# Binder design against a Flavobacterium DinB superfamily protein

The target is a DinB superfamily protein from Flavobacterium, or possibly one domain of it: MTNLNTLLVQLENHIPNIEKTNSKISNSTIGWQIDHCLMVINGVIGQLAKSNPADFKPKWGFYKWLIFTTGSIPRGKVRAPKVVTPVEIASAEDLKSKLEFTKNNLKQFNELQATSFFNHPIFGNLNVKQSEKFLAIHTQHHLKIIEDILK

Starting binder: MKFSKEEILFILLVAFLARNNRDYKSPPGRYKIYRRAYRVYREALKEVKKKGTLDEAIEELKSLFSSNEEI

Predicted structure:
Amino acid sequence: MTNLNTLLVQLENHIPNIEKTNSKISNSTIGWQIDHCLMVINGVIGQLAKSNPADFKPKWGFYKWLIFTTGSIPRGKVRAPKVVTPVEIASAEDLKSKLEFTKNNLKQFNELQATSFFNHPIFGNLNVKQSEKFLAIHTQHHLKIIEDILK
Amino acid sequence: MKFSKEEILFILLVAFLARNNRDYKSPPGRYKIYRRAYRVYREALKEVKKKGTLDEAIEELKSLFSSNEEI
């Protein structure tokens, strides 16, 4: 299991390629992919920090089980929620600043109660461990897209 | 042609793992995906038996392939 700190370094290594695109793979630039990952990571941490752990009510779902078991998100035409959809093209300097903020923000995981939770639109409540795994799966998914854009 | 629900689940799992996967373009890569799909399928049947139904699992996967929403 690749941790989020390692995945952030991998995202950072792609900053020199932020303007590159490949319409066979995605309609978005590599910069968009990086920015989207950072928005999702920071958004999930924010929800975890704001949640009341006593309200955690997990539910089972087959698709949830499948994603967490395989570590795979299928690609396709996907509409990200607007709150995690980059609107403007971030500069390399903007992305470097966001990455630094995100690296520091990851330290919050150490201070969260185990049943602090993020409410995923499809999966429902994900506790701290599940949220960290979701973020790793999600970031790895976009890193693979970035790598395929460069091929 | 008529497939059992179990066969439909396996076909959907192959599609799930194959979707936009470069391995599926070659015979060795397709075989690798079929093997993985079969392992996932066996575990899926066990999990569905414990916690859900085959109908619900099939409907969830079918809705995924028609949905435009990101997870």
């Amino acid at each position: 299991m690749t941790n989020l700190n390692t995945l952030l370094v991998q995202l950072e290594n792609h900053i020199p390629n932020i303007e590159k695109t490949n319409s066979k793979i995605s309609n978005s630039t590599i910069g968009w992919q990086i920015d989207h990952c950072l928005m999702v990571i920071n958004g999930v941490i924010g929800q975890l920090a704001k949640s009341n752990p006593a309200d955690f009510k997990p539910k089972w779902g087959f698709y949830k089980w499948l994603i967490f078991t395989t570590g795979s998100i299928p690609r396709g035409k996907v509409r990200a929620p607007k709150v995690v959809t980059p609107v403007e093209i971030a500069s390399a300097e903007d992305l470097k600043s966001k990455l630094e903020f995100t690296k520091n923000n990851l330290k919050q995981f150490n201070e969260l109660q185990a049943t602090s939770f993020f409410n995923h639109p499809i999966f429902g409540n994900l506790n701290v461990k599940q949220s960290e795994k979701f973020l790793a799966i999600h970031t790895q998914h976009h890193l693979k897209i970035i790598e395929d854009i460069l091929k | 042609m008529k497939f059992s629900k179990e066969e439909i689940l396996f076909i959907l799992l192959v599609a799930f793992l194959a979707r936009n996967n470069r391995d599926y373009k070659s015979p060795p890569g397709r075989y690798k995906i079929y093997r993985r799909a079969y392992r996932v399928y066996r575990e899926a049947l066990k999990e569905v038996k414990k916690k859900g139904t085959l109908d619900e699992a099939i409907e969830e996967l079918k809705s995924l392939f028609s949905s435009n929403e990101e997870i």

All structures here are computed models, and all binding outcomes are predictions drawn from them rather than measurements.

Design 1. Would the p.Arg22Glu/p.Glu70Asn binder hold the target more weakly or more strongly than its parent, the best design so far? Prediction: More weakly, most likely, so the starting binder remains the parent. In a binder loop, Arg22 grazes target Asp148, whereas Glu22 rests on target Ile25. Binder residue 70, in the tail, still only brushes target Val78 and Arg79, and now Gly76. Reversing a positive charge near an aspartate may be the cost.

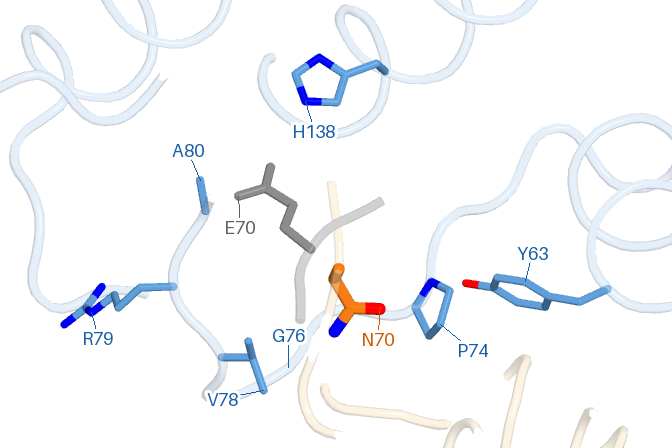
The p.Glu70Asn change near target Gly76, Val78 and Arg79, with the old side chain gray, the new one orange and target residues blue. Each close-up shows one of several predicted models, with close polar atoms joined by dashes; some don't hold up in repeat predictions, and the text doesn't count them.

Design 2. If p.Arg22Thr/p.Glu47Lys is introduced, does binding go down? Prediction: Yes, it is expected to drop. On binder helix 2, Lys47 keeps the contact with target Trp65 but loses glutamate's packing and hydrogen bond with target Trp60; a lysine side chain cannot accept such a bond. Binder Thr22 only skims target Ile25, Arg75 and Asp148. Either change could be responsible.

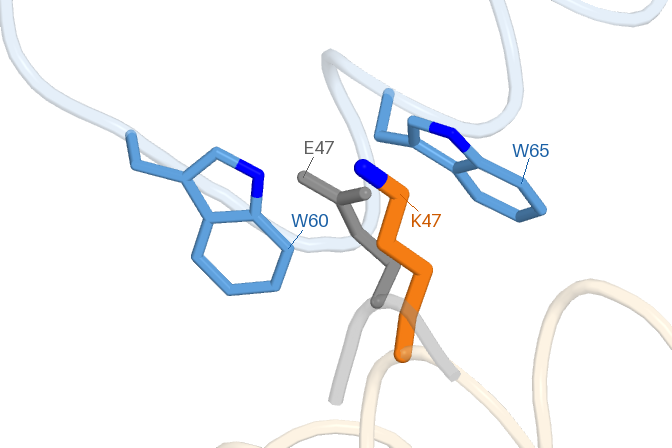
The p.Glu47Lys change beside target Trp60 and Trp65.

Design 3. Would p.Leu9Tyr/p.Ala57Gln/p.Ile71Val compromise the binder's hold on the target? Prediction: Yes, probably severely. In the parent, Leu9 on helix 1 and Ala57 on helix 3 both meet target Phe62, while Ile71 has no regular partner. The variant cannot be placed reliably, so crowding of Phe62 by larger, more polar side chains is only an inference.

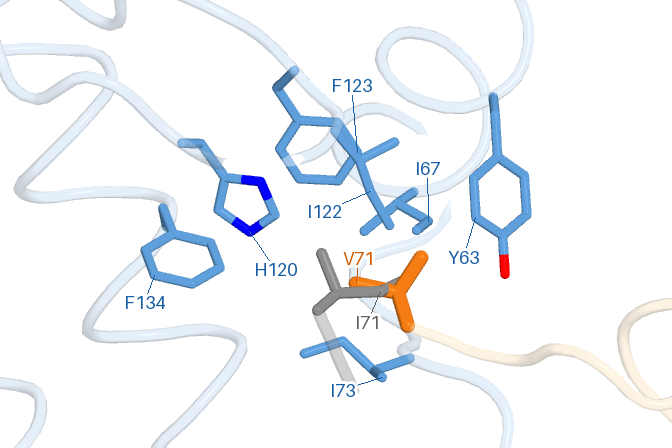
The p.Ile71Val change, with target Tyr63, His120, Ile122 and Phe134.

Design 4. Would the p.Leu13Tyr/p.Arg36Ser/p.Lys51Tyr variant bind more weakly than the parent, or more strongly? Prediction: Far more weakly, most likely. The parent's Leu13 lies against target Leu66, its Arg36 hydrogen-bonds to the backbone of target Thr70, and its Lys51 rests on target Trp60. No trustworthy arrangement emerges for the variant. Serine may be too short for that bond, and the tyrosines may fit poorly.

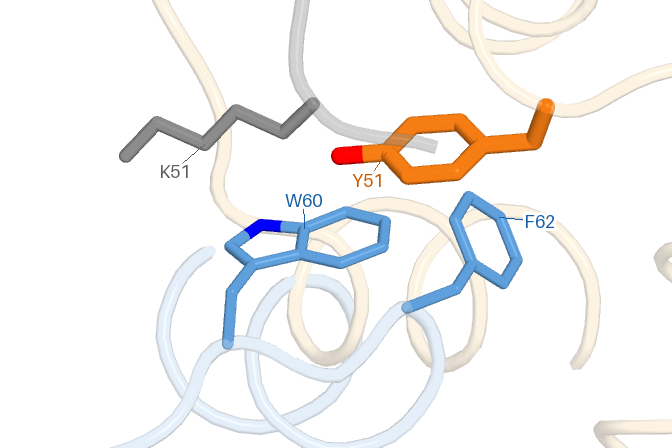
The p.Lys51Tyr change near target Trp60 and Phe62, with the variant overlaid on the parent's pose.

Design 5. With p.Leu13Val/p.Lys51Arg/p.Ala57Asn, does binding go down? Prediction: Yes, modeled binding drops. Binder Arg51 and Asn57 maintain contact with target Trp60 and Phe62, respectively, but the shorter Val13 no longer reaches target Leu66. Binder Glu47 also loses its hydrogen bond to Trp60, and binder Glu60 its packing against Phe62. New contacts from binder Phe16 to target Tyr63 and binder Leu61 to Leu66 apparently do not compensate.

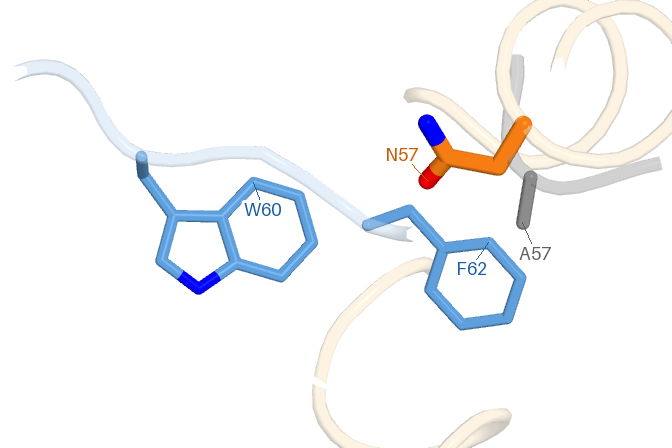
The p.Ala57Asn change beside target Trp60 and Phe62.

Design 6. Is p.Glu43Val/p.Ala44Gly/p.Glu70Arg likely to compromise the hold? Prediction: Yes, it probably loosens. Binder Val43 still meets target Trp65, and binder Arg70 gains target Val78. However, binder Gly44 gives up most of alanine's contact with target Phe62 and Trp65, and binder Glu47 leaves target Trp60. Glycine removes a methyl group and tends to destabilize helices, which may outweigh the packing gained elsewhere.

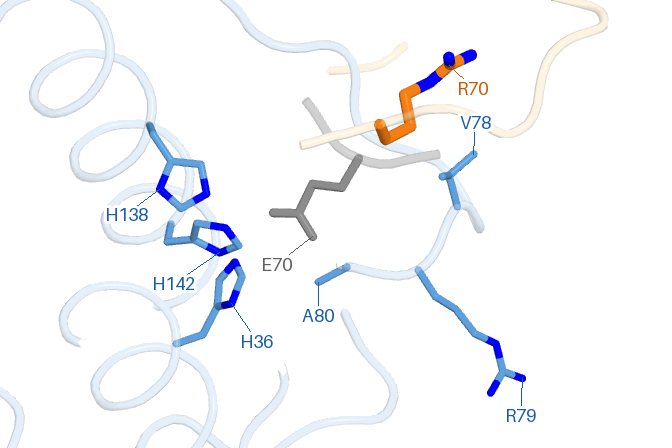
The p.Glu70Arg change near target Val78, Arg79 and Ala80.

Design 7. Would p.Phe16Ile/p.Glu60Gln make binding weaker or stronger? Prediction: Weaker, most likely. On binder helix 1, Phe16 spans target Leu66, Ile67, Thr70, Ser72 and Pro74, whereas Ile16 reaches only Pro74. Binder Gln60 preserves the hydrogen bonds to the backbone of target Phe62 and Tyr63 but stops packing against Phe62. This largely nonpolar patch plausibly suits a broad ring better than a small branched side chain.

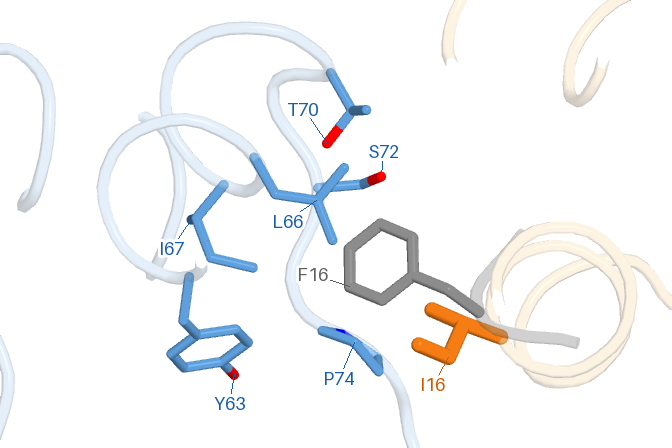
The p.Phe16Ile change among target Leu66, Ile67, Thr70, Ser72 and Pro74.

Design 8. If the binder takes on p.Asn20Val/p.Glu43Leu/p.Ile71Phe, does binding go down? Prediction: No, it is expected to rise, and this design becomes the parent. Binder Val20 trades asparagine's packing and hydrogen bond at target Arg75 for contact with target Ser72 and Pro74, while binder Arg19 gains a backbone-to-backbone bond with Arg75. Binder Leu43 offers target Trp65 a nonpolar neighbor, and binder Phe71 has no settled partner. Better hydrophobic matching may explain the gain, though no change is isolated.

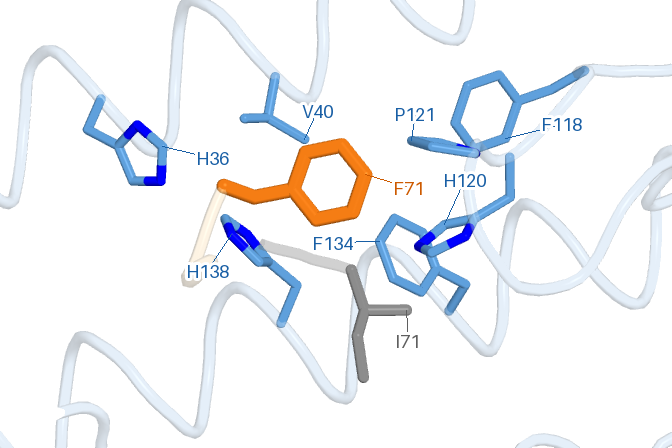
The p.Ile71Phe change near target Phe118, His120 and Phe134, with the old binder overlaid on the new pose.

Design 9. Would p.Leu43Glu/p.Ala57Ser/p.Glu70Gln compromise the new parent's hold? Prediction: Unlikely; it probably stays about the same, and the changes are not kept. Binder Glu43 and Ser57 still lie against target Trp65 and Phe62, respectively, and binder Gln70 picks up target Val78. Leucine at binder position 43 may be dispensable, or added contacts, including those with target Tyr63 and Pro81, may mask its loss.

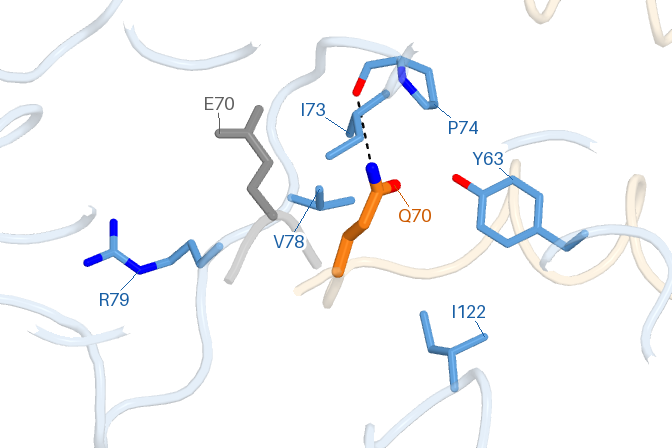
The p.Glu70Gln change near target Val78 and Arg79, with the old binder overlaid on the new pose.

Design 10. Would the p.Lys51Arg/p.Glu70Asn variant bind more weakly than the parent, or more strongly? Prediction: More strongly, most likely, so both changes carry forward. Binder Arg51 stays on target Trp60, whose ring can suit arginine's flat, positive group. Binder Asn70 and Asn68 now meet target Val78, and binder Phe71 meets target Pro81, although binder Glu47 loses its bond to Trp60. Each change appears earlier in a losing combination, so accompanying changes seem to matter.

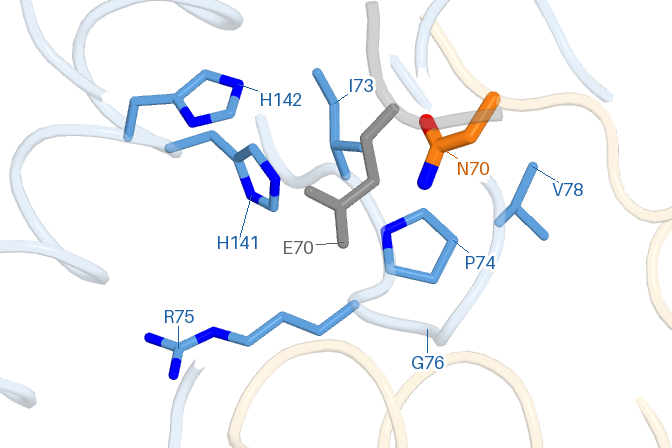
The p.Glu70Asn change near target Arg75, Gly76 and Val78.

Design 11. Does binding go down with p.Asn21Asp/p.Arg51Glu/p.Asn68Tyr? Prediction: Yes, it is expected to fall sharply. The parent's Arg51 contacts target Trp60 and its Asn68 contacts target Val78, while its loop residue Asn21 has no lasting contact. The variant's placement is too uncertain to interpret, but a negative charge may be a poor replacement for a positive one beside tryptophan.

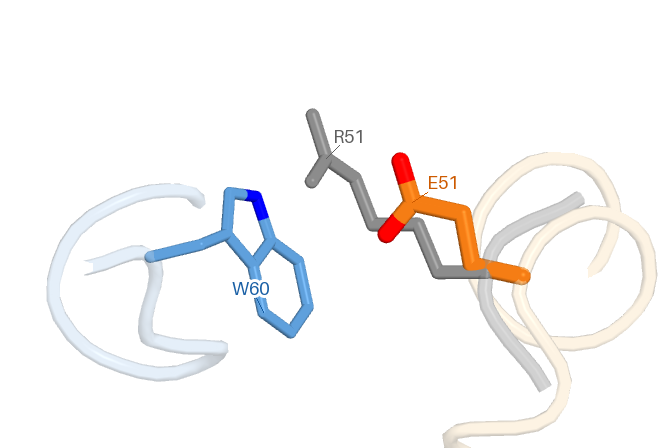
The p.Arg51Glu change beside target Trp60, with the variant overlaid on the parent's pose.

Design 12. Would p.Lys25Arg/p.Arg51Ile loosen the binder's grip? Prediction: Yes, probably by a lot. Binder Arg25, at a previously unengaged loop position, touches target Lys151 and hydrogen-bonds to its backbone. Binder Ile51 still meets target Trp60, which regains binder Glu47 but loses binder Thr53, and binder Phe16 leaves target Tyr63. These mixed shifts do not explain so large a drop; losing the positive charge beside Trp60 may contribute.

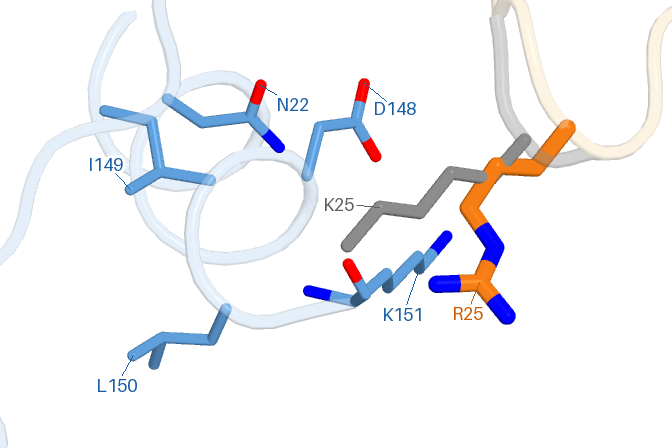
The p.Lys25Arg change near target Asp148 and Lys151.

Design 13. Would p.Asp23Asn/p.Ser67Phe/p.Phe71Leu weaken or strengthen binding? Prediction: Probably neither, and the parent stays. Binder Asn23 removes a negative charge close to target Asp148, and binder position 67 remains unengaged. Binder Leu71 loses phenylalanine's contacts with target Pro81, Phe118, His120 and Phe134. Relief of repulsion may offset the lost packing, or neither may matter much.

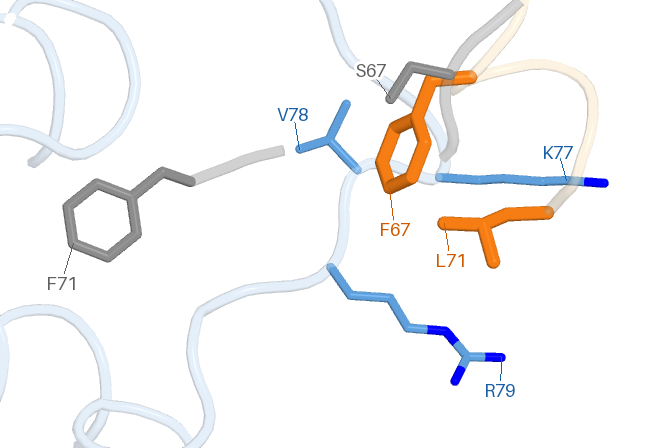
The p.Ser67Phe/p.Phe71Leu changes with target Lys77, Val78 and Arg79, the old binder overlaid on the new pose.

Design 14. If p.Lys2Pro/p.Ile8Glu is introduced, does binding go down? Prediction: No, modeled binding holds steady, and the parent is retained. Binder position 2, in the opening loop, and position 8, on helix 1, make no consistent target contact before or after, which probably explains their tolerance of such different chemistry.

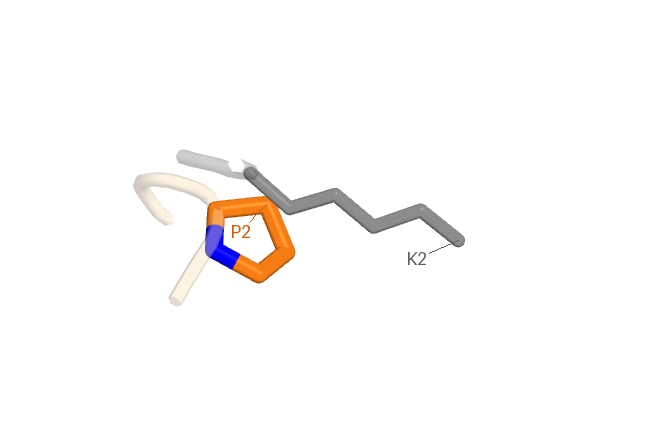
The p.Lys2Pro change, with no target residue near enough to draw.

Design 15. Is p.Arg19Glu/p.Lys25Ser/p.Thr53Ile likely to compromise the hold? Prediction: Yes, a large loss is expected. The parent's Arg19 lies against target Pro74 and pairs backbones with target Arg75, its Thr53 touches target Trp60, and its Lys25 is unengaged. The variant yields no dependable pose, so the cause is unclear, though either contact site could be disturbed.

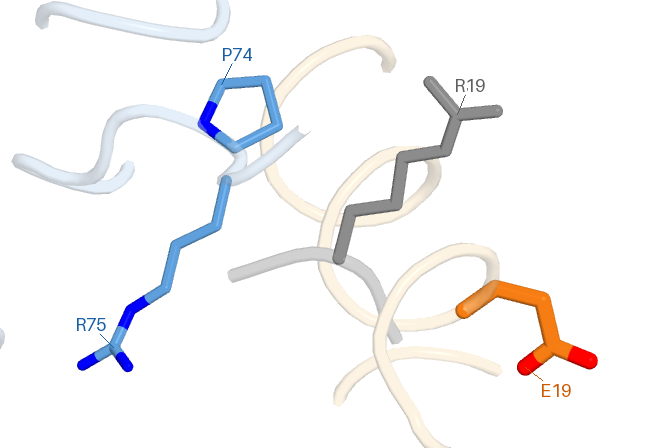
The p.Arg19Glu change beside target Pro74 and Arg75, with the variant overlaid on the parent's pose.

Design 16. Would the p.Arg19Gln/p.Glu60Leu variant bind more weakly or more strongly? Prediction: Much more weakly, most likely. Binder Gln19 hydrogen-bonds to the backbone of target Arg75 but loses target Pro74. Binder Leu60 cannot make glutamate's bonds to the backbone of target Phe62 and Tyr63, and hardly reaches either. The binder shifts, shedding contacts with target Tyr63, Val78 and His120, which suggests that the replaced residues help position it.

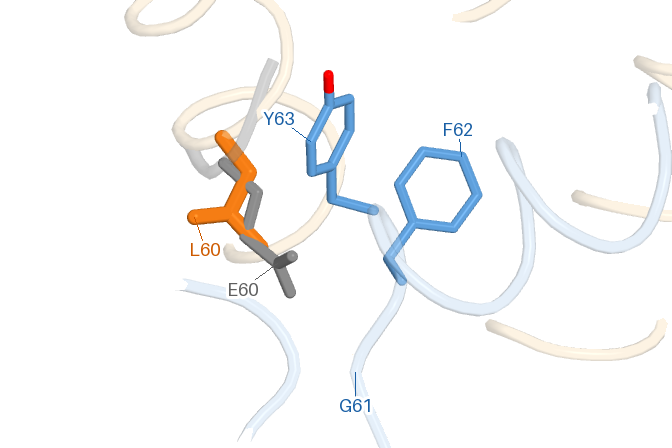
The p.Glu60Leu change beside target Gly61, Phe62 and Tyr63.

Design 17. With p.Arg22Pro/p.Lys25Phe/p.Asn70Asp, does binding go down? Prediction: Yes, it is expected to drop. Binder Pro22 settles against target Arg75, which arginine only grazes, and binder Phe25 finds no partner. In the binder's tail, both Asp70 and Asn68 lose target Val78. A negative charge at position 70 may sit poorly beside that nonpolar side chain.

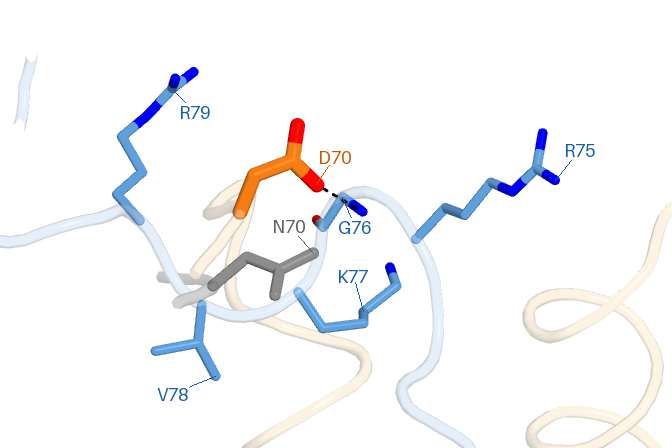
The p.Asn70Asp change near target Lys77, Val78 and Arg79, with the old binder overlaid on the new pose.

Design 18. Would p.Arg22Pro/p.Leu64Ala/p.Asn68Asp compromise the hold? Prediction: Unlikely; it probably stays level, and the parent stands. Binder Pro22 again meets target Arg75. Binder Ala64 still touches target Tyr63, now joined by binder Leu61, while binder Asp68 leaves target Val78 and merely brushes target Arg79. Proline's tolerance here hints that the other changes account for the loss in design 17.

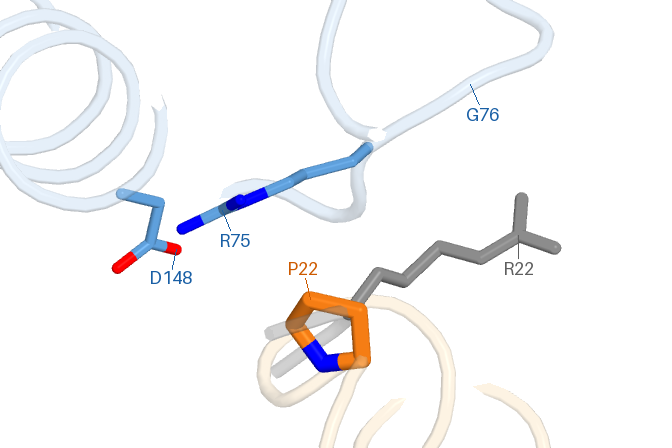
The p.Arg22Pro change near target Arg75, Gly76 and Asp148.

Design 19. Would p.Val20Ala/p.Ala44Ile/p.Leu61Val leave binding weaker or stronger? Prediction: Far weaker, most likely. The parent's Val20 contacts target Ser72, its Ala44 sits against target Phe62 and Trp65, and its Leu61 also meets Phe62. The variant has no convincing placement. Isoleucine may overfill alanine's space, while the shortened side chains may leave gaps.

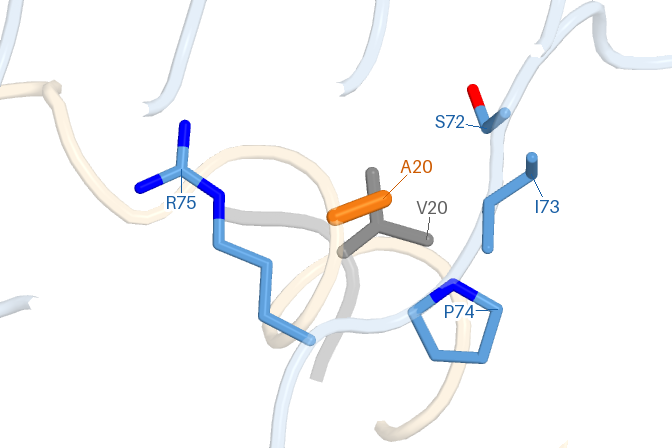
The p.Val20Ala change beside target Ser72, Ile73, Pro74 and Arg75.

The best design overall is design 10, which is predicted to bind better than the start and carries p.Asn20Val/p.Glu43Leu/p.Lys51Arg/p.Glu70Asn/p.Ile71Phe: MKFSKEEILFILLVAFLARVNRDYKSPPGRYKIYRRAYRVYRLALKEVKKRGTLDEAIEELKSLFSSNENF

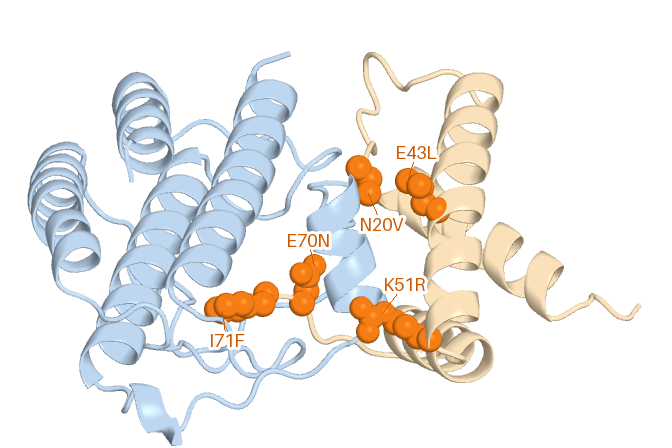
The final complex, with the target pale blue, the binder pale orange and side chains that differ from the start shown as orange spheres.

The predictions favor a snug, mostly nonpolar face against target Phe62, Tyr63, Trp65 and Leu66, extending to Pro74. On the binder, that means leucines at 9, 13 and 61, a broad ring at 16, valine at 20, alanine at 44 and a small residue at 57. Because changes always come in groups, each preference is an inference.

Around that face, the models favor binder Glu60 bonding to the backbone of target Phe62 and Tyr63, binder Arg36 reaching the backbone of target Thr70, and binder Arg19 alongside target Pro74 and Arg75. They also favor a positive residue at binder position 51 beside target Trp60, with arginine doing best when paired with a neutral binder Asn70 against target Val78. Binder positions 2, 8, 43, 64 and 71 appear more forgiving.

The predictions argue against resizing the binder side chains that closely fit target Phe62 and Leu66, removing the ring at binder position 16, replacing its Arg19, and giving up its hydrogen bonding at 60 or its positive charge at 51.